Changes to an antibody Fv against Dictyostelium Tim50

The target was a sequence from the mitochondrial import inner membrane translocase subunit Tim50 of Dictyostelium discoideum: PGGKKYTLVIDIDALTEITKTSKYPTLYKRAGLDFFLDHLRKDYEIYLYFNGNIPQNKYEQLQFKIDTNGKYFTGLLYPETGIKERNQFSKKIEMLDRDPSKVIFIDAASPYDHPNVINIGKFKSNSKDKLLIELLPVLESF

The starting binder was an antibody Fv: VH: EVQLVESGGGLVQPGGSLRLSCAASGFTFSSYSMNWVRQAPGKGLEWVSYISSRGSYIYYADSVKGRFTISRDNAKNSLSLQMNSLRDEDTAVYYCARETVEWDSYGMDVWGQGTTVTVSS VL: DIQMTQSPSSVSASVGDRVTITCRASQGISSWLAWYQQKPGKAPKFLIYAASSLQSGVPSRFSGSGSGTDFTLTISSLQPEDFATYYCQQANSFPYTFGGGTKVEIK

Predicted complex (target, then binder):
Amino acid sequence: PGGKKYTLVIDIDALTEITKTSKYPTLYKRAGLDFFLDHLRKDYEIYLYFNGNIPQNKYEQLQFKIDTNGKYFTGLLYPETGIKERNQFSKKIEMLDRDPSKVIFIDAASPYDHPNVINIGKFKSNSKDKLLIELLPVLESF
Amino acid sequence: EVQLVESGGGLVQPGGSLRLSCAASGFTFSSYSMNWVRQAPGKGLEWVSYISSRGSYIYYADSVKGRFTISRDNAKNSLSLQMNSLRDEDTAVYYCARETVEWDSYGMDVWGQGTTVTVSS
Amino acid sequence: DIQMTQSPSSVSASVGDRVTITCRASQGISSWLAWYQQKPGKAPKFLIYAASSLQSGVPSRFSGSGSGTDFTLTISSLQPEDFATYYCQQANSFPYTFGGGTKVEIK
């Protein structure tokens, strides 16, 4: 399915932070986000994962803010119960009906006990890290 | 003035169909997610269906899944609920309700006055 | 599905009384809970979002608190216009679900 060699599943908290530093909440993108996604979409199916801290009624707005033209993401994943648990996240990956050895998970939280998980930490909008850009050679080497 | 006006309710036999409409005015309809909520006589509120502002996300209560279809026409500022295979338990007042747009605000901030659907043999 | 359990189902109170209504979710819903007021023959009116934030135009005698599974709506000094049925609703995940309602009646 999808016709690409590998699948990337990315926790939204690894890519963005939503903060209330003004009258309205503001979504901040991790440095290099657009470049990262644009380069990887050519060789990867990319799924955005919404954790249980984000109500389902906000998914369309968040997807639009990250991927305005619908170019990056193959689809979305989210917990059915609205409870963020690592086991539920792993089960959602299984529902993609993909070869598990070719699914790479980029996680914001503490490391999972799963061989294809890369933990880059939660993005904080005051961070200047370049972790997304630093991951590109690794992900492109596959 | 922000308003939602439902129409299309009526008396129908079990197995029948009805199409409800909701006319929106006084706000930018295409910026808001919308809901249908129903209330059976003497009972509490029951959520029926949701549609996101662009129509990309649609959800249904299990009790209506496969029988009801929510849709919207943003050019005409209208929300619709196609109800097929109606049952006695679908008898209720049906409300059209607007979802709040703020990131930290969750709920239905504007409601219509409702339209009554009666399913009776 | 997240079940919302509201209590009490009714309360008799006098003008000036403090009224407390509770709502319990069967699973954690963080603070994604709304409260509504409904008078007979009328549509519900939005009171509180995000468990504790008052909707514009709602009198300050209404307050909400709670997080996780246990939530409370309080009317600090009941007024004649507050006799109504109150509903909680979780907005964390679909399907949205409502509590069974609490009817606040004149004593």

The site examined centered on the target loop G52 to P55 and the helix after it, which carries Q56, N57, K58, Y59, E60, Q61 and Q63. Around this largely polar surface lay strand residues K20, P25 and L76 and loop residues K23, Y78, P79 and T81. Binder residues take the prefix H: or L: for the heavy or light chain, target residues take none, and numbering is sequential along each chain. All structures and outcomes here were computed, and none was measured.

Step 1 made H:V101I/L:S30Y/L:S93R in the starting Fv, the first template. Our calculations indicated that these changes strongly favored complex formation. The starting Fv could not be placed reliably on the target, so there were no earlier contacts to compare. In CDR-H3, H:I101 now rested against Y24, and in CDR-L1, L:Y30 covered G52 and N53. In CDR-L3, L:R93 lay along Q56 and hydrogen-bonded to Y59 and the I54 backbone. The larger side chains plausibly supplied reach and surface, though their shares could not be separated. This variant became the template.

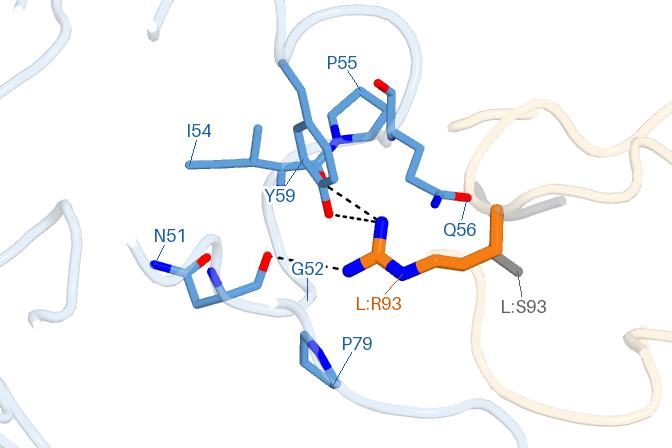
L:S93R is shown near target I54, Q56 and Y59, with the old side chain gray, the new one orange and target residues blue. Here and below, any dashes link polar atoms that lie close in one sampled model; the description keeps to bonds found in a majority of the models.

Step 2 tried H:S53Y/L:Y30R. The modeled complex suggested that the pair left binding about where it was. In CDR-H2, H:Y53 exchanged the serine's side-chain hydrogen bond to E60 for packing against E60 and Q61. L:R30 hydrogen-bonded to N53 and the G52 backbone, where tyrosine had only packed, but L:R93 lost its bond to I54. Gains and losses apparently balanced, and the template was kept.

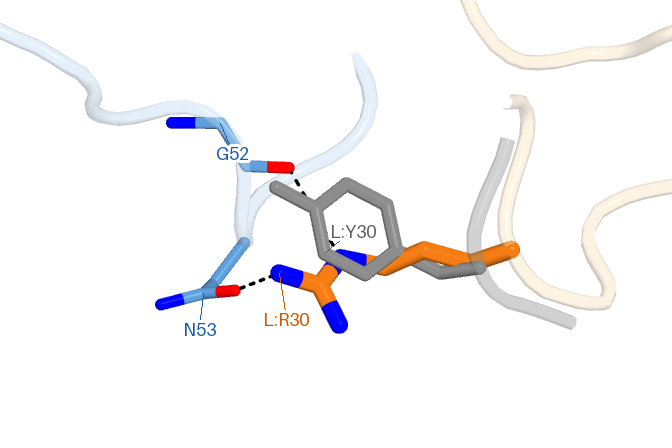
L:Y30R is shown beside target G52 and N53.

Step 3 introduced H:S53Y/H:Y106W into the template, producing no net change in predicted binding. H:Y53 made the same exchange as before. In CDR-H3, H:Y106 had leaned on P55 and K58, whereas tryptophan only grazed K58, so the larger ring bought no extra packing. H:E102 picked up contact with Y24. Neither change was carried forward.

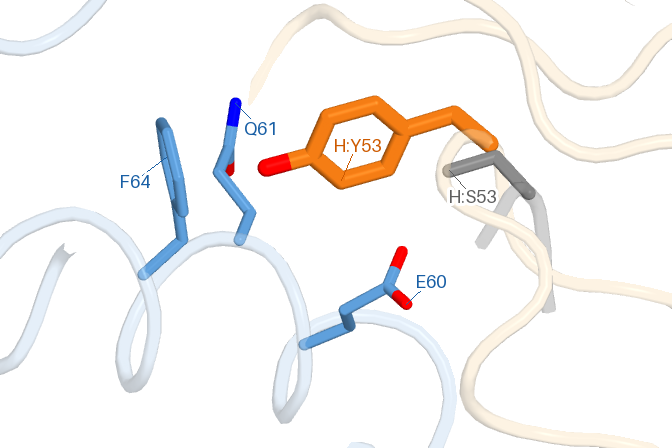
H:S53Y is shown with target E60, Q61 and F64.

In step 4, when H:R54S/H:E102D was applied, binding was expected to persist essentially unchanged. In CDR-H2, H:S54 gave up the arginine's packing on E60 and F64 and bonded to E60 through its hydroxyl instead of its backbone, while H:S52 and H:S56 lost contacts with that glutamate. In CDR-H3, the shorter H:D102 still touched K23 and kept its backbone bond to K58. The template stayed.

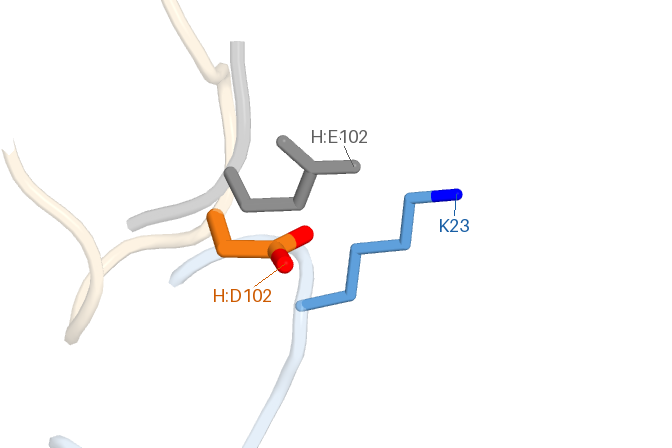
H:E102D is shown next to target K23.

Step 5 tested H:E102D/L:N92H. In simulations of the complex, this variant was predicted to bind about as favorably as the template. H:D102 formed a salt bridge with K23. L:H92 kept the main-chain bond between CDR-L3 and Q56, and added packing on P55 and a hydrogen bond to the G52 backbone. The contacts did not explain why these additions brought no gain, and both changes were dropped.

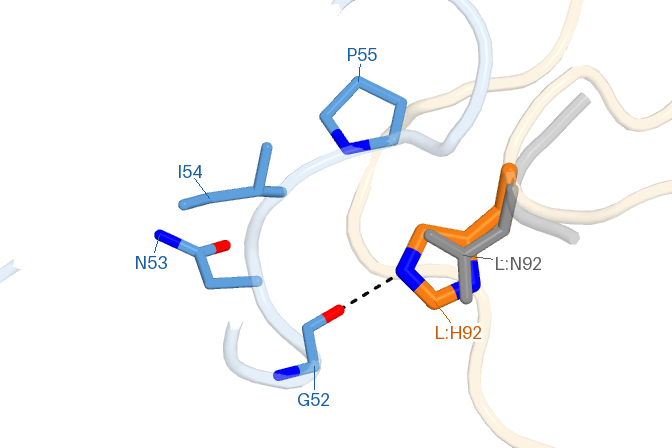
L:N92H is shown with target G52, N53, I54 and P55.

Step 6 combined H:S33N/H:S53Y/H:R54S. According to the prediction, the variant bound the target better than the template. In CDR-H1, H:S33 had made no lasting contact, but asparagine reached the N57 backbone with a hydrogen bond. H:Y53 packed against E60 and H:S54 hydrogen-bonded to it, so the two side chains had swapped roles. Both CDR-H2 changes had appeared separately in neutral steps, which pointed to the asparagine, their pairing, or both as the source of the gain. All three entered the template.

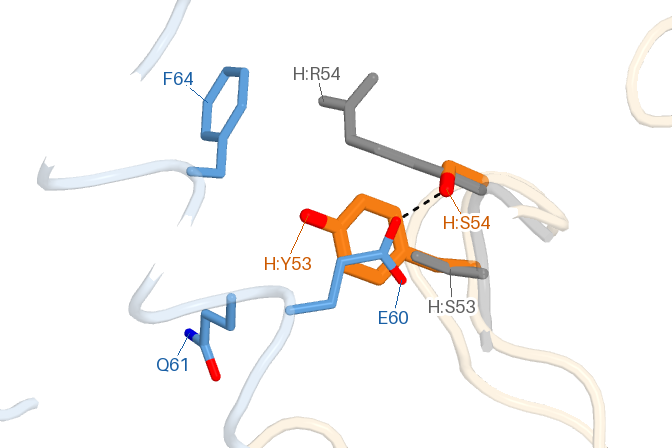
H:R54S and H:S53Y are shown with target E60, Q61 and F64.

Step 7 made H:Y50W alone. Our calculations indicated that it was roughly neutral toward complex formation. Either ring at this CDR-H2 position sat against N57. New packing appeared elsewhere on Q61, Y24 and I54, while H:Y57 left L76 and H:E99 lost a hydrogen bond to N57. The position seemed to accept both aromatics, and tyrosine was retained.

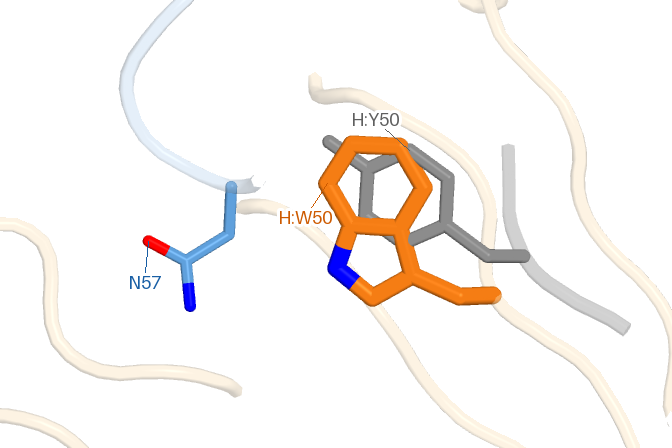
H:Y50W is shown beside target N57.

Step 8 tried H:I101T. The modeled complex suggested that it did not appreciably alter binding. In this template the isoleucine only brushed K58. Threonine bonded to K58 through its backbone, a contact that needs no hydroxyl, and H:W103 lost its packing on I18. With little apparent preference between the two beta-branched residues, isoleucine stayed.

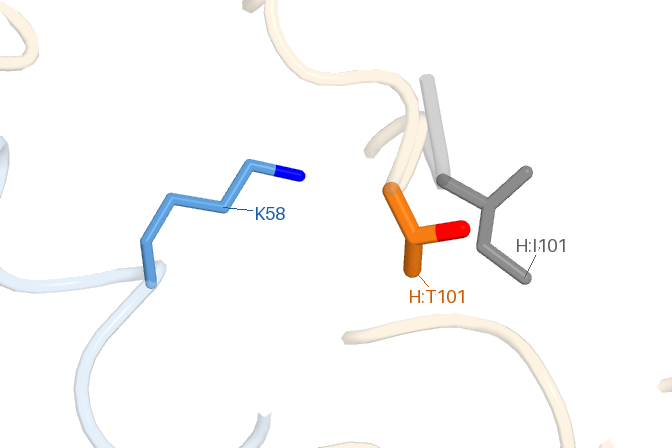
H:I101T is shown near target K58.

Step 9 put H:S52Y/H:S56Y into the template, with no net effect on computed binding. H:S52 had hydrogen-bonded to E60, and H:S56 had just reached it. The tyrosines turned to other partners, H:Y52 to Q61 and H:Y56 to F64, and the Fv shifted on the target. New hydrogen bonds formed to K23, K58 and E60, but H:Y53 and H:S54 lost their hold on E60. The added bulk seemed only to trade one arrangement for another and was not adopted.

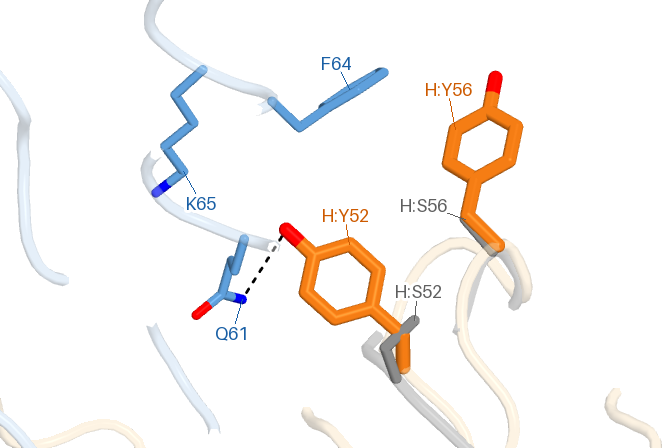
H:S52Y and H:S56Y are shown with target Q61, F64 and K65, the old binder laid onto the new pose.

In step 10, with H:Y53S/H:E102D applied, binding was expected to weaken. H:S53 scarcely reached E60, where the ring had packed, and L:Q27 lost contact with T81. H:D102 preserved the glutamate's contacts, including the K23 salt bridge. Loss of the ring was therefore the likelier cause, although this step did not isolate it. The template was unchanged.

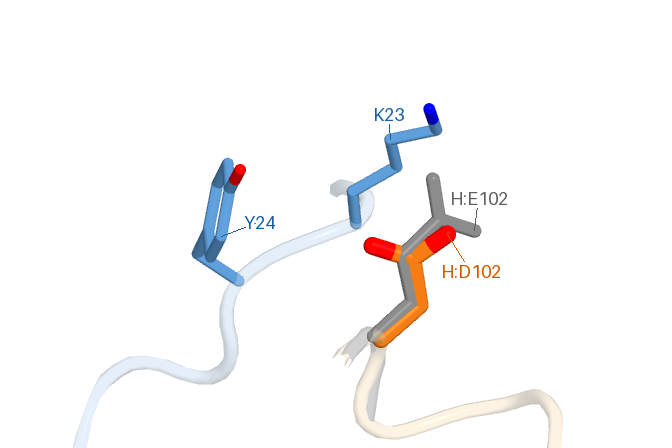
H:E102D is shown with target K23 and Y24.

Step 11 tested L:Q89L/L:A91Y in CDR-L3. In simulations of the complex, the variant was predicted to bind more favorably than the template. Neither residue at L:89 held a contact with the target, and L:Y91 only skimmed P55, Q56 and N57, much as alanine had skimmed P55 and N57. Elsewhere, the H:I101 backbone gained a hydrogen bond to Q61, and H:Y106 came off P55. Direct contacts did not account for the gain. These light-chain positions commonly lie near the heavy chain, so an indirect effect on CDR-H3 was possible. Both changes joined the template.

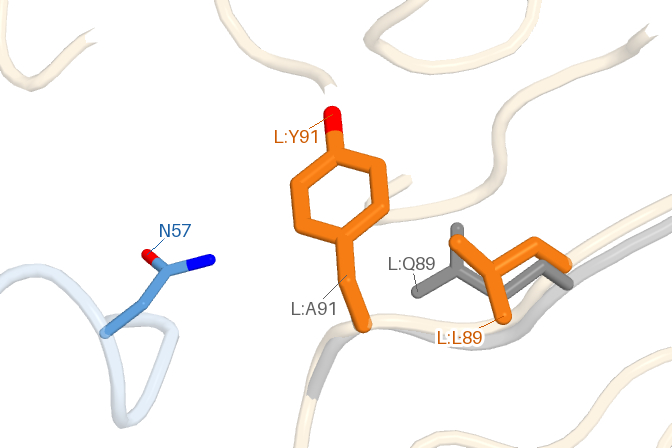
L:A91Y and L:Q89L are shown with target N57.

Step 12 made H:E102D/L:L89Q/L:Y91A. According to the prediction, this variant bound worse than the template. Reverting the light-chain pair removed the bond from H:I101 to Q61 and returned H:Y106 to P55. H:D102 gained a K23 salt bridge and a backbone bond to K58, where the template's glutamate had hardly touched the target, but this evidently did not compensate. The result was consistent with the pair being useful, and the template stood.

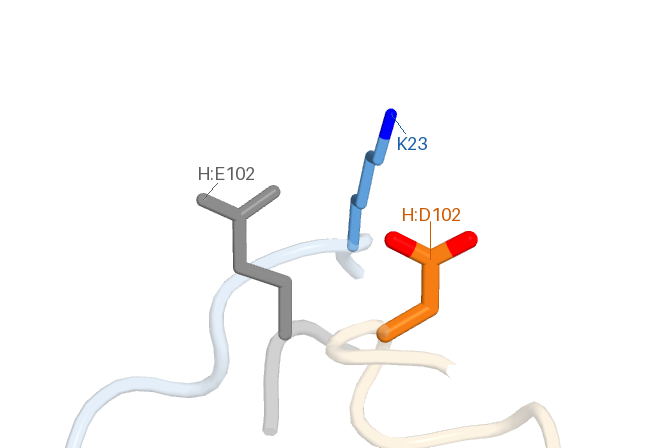
H:E102D is shown beside target K23.

Step 13 tried H:Y53H/H:S54R/L:Y30L. Our calculations indicated that the set strongly disfavored complex formation. Both heavy-chain positions let go of E60, with H:H53 moving to Q61 and H:R54 to F64. L:L30 made only glancing contact with G52 and N53, and L:R93 lost its bond to I54. Disturbing two parts of the interface at once may explain the size of the loss, despite new hydrogen bonds elsewhere to N57 and E60. None of the changes was kept.

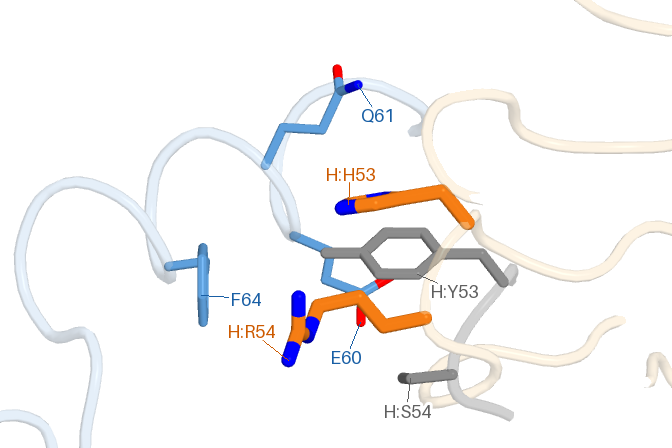
H:Y53H and H:S54R are shown with target E60, Q61 and F64.

Step 14 made H:Y53H alone. The modeled complex suggested that it loosened binding relative to the template. Histidine lost the packing on E60 and only grazed Q61. H:S52 and H:S54 also lost their hydrogen bonds to E60, although H:Y59 gained one, and H:Y57 left L76. The larger tyrosine ring probably helped seat this loop around the glutamate. The loss was smaller than in step 13, implying that one or both of the other changes there had added to it. Tyrosine stayed.

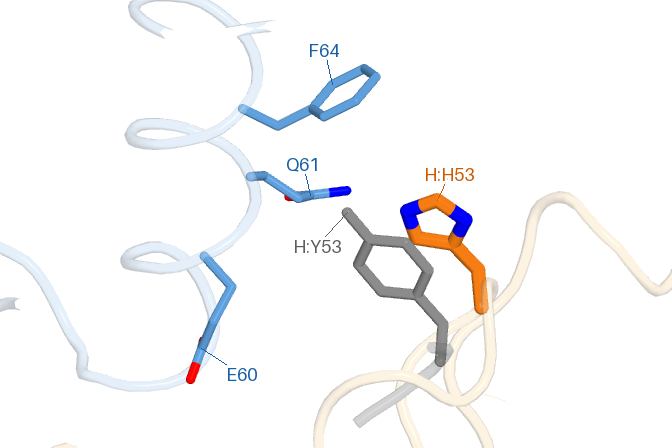
H:Y53H is shown with target E60, Q61 and F64.

The best design was the template from step 11, carrying H:S33N/H:S53Y/H:R54S/H:V101I and L:S30Y/L:Q89L/L:A91Y/L:S93R. It was predicted to bind far better than the start, with moderate confidence in the modeled interface. Its sequence was: VH: EVQLVESGGGLVQPGGSLRLSCAASGFTFSSYNMNWVRQAPGKGLEWVSYISYSGSYIYYADSVKGRFTISRDNAKNSLSLQMNSLRDEDTAVYYCARETIEWDSYGMDVWGQGTTVTVSS VL: DIQMTQSPSSVSASVGDRVTITCRASQGIYSWLAWYQQKPGKAPKFLIYAASSLQSGVPSRFSGSGSGTDFTLTISSLQPEDFATYYCLQYNRFPYTFGGGTKVEIK

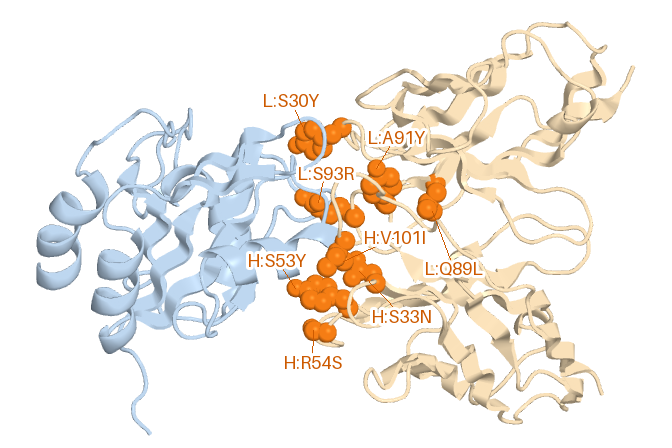
The whole final complex is shown with the target pale blue, the binder pale orange and side chains that differ from the start as orange spheres.

The predictions favored a binder that held the target helix with CDR-H2 and the preceding loop with the light chain. Around E60, this meant small hydroxyl donors at H:S52 and H:S54 beside aromatic packing from H:Y53 and H:Y57, the latter also reaching Q63 and L76. Along G52 to P55, it meant rings at L:Y30 and L:W32 and a long donor, L:R93, bonding to the I54 backbone and Y59. Q56 and N57 were held by H:Y50, H:Y59, L:F94, L:Y96 and the L:N92 backbone, while H:W103 covered K20, P25 and K58. L:L89 and L:Y91 were favored as a pair despite little direct contact.

The predictions argued against histidine, and probably serine, at H:53 once H:S54 was present, and against undoing the L:89 and L:91 pair. Variants with extra bulk at H:50, H:52, H:56 or H:106, or a shorter acid at H:102, offered no predicted advantage, even when they added contacts.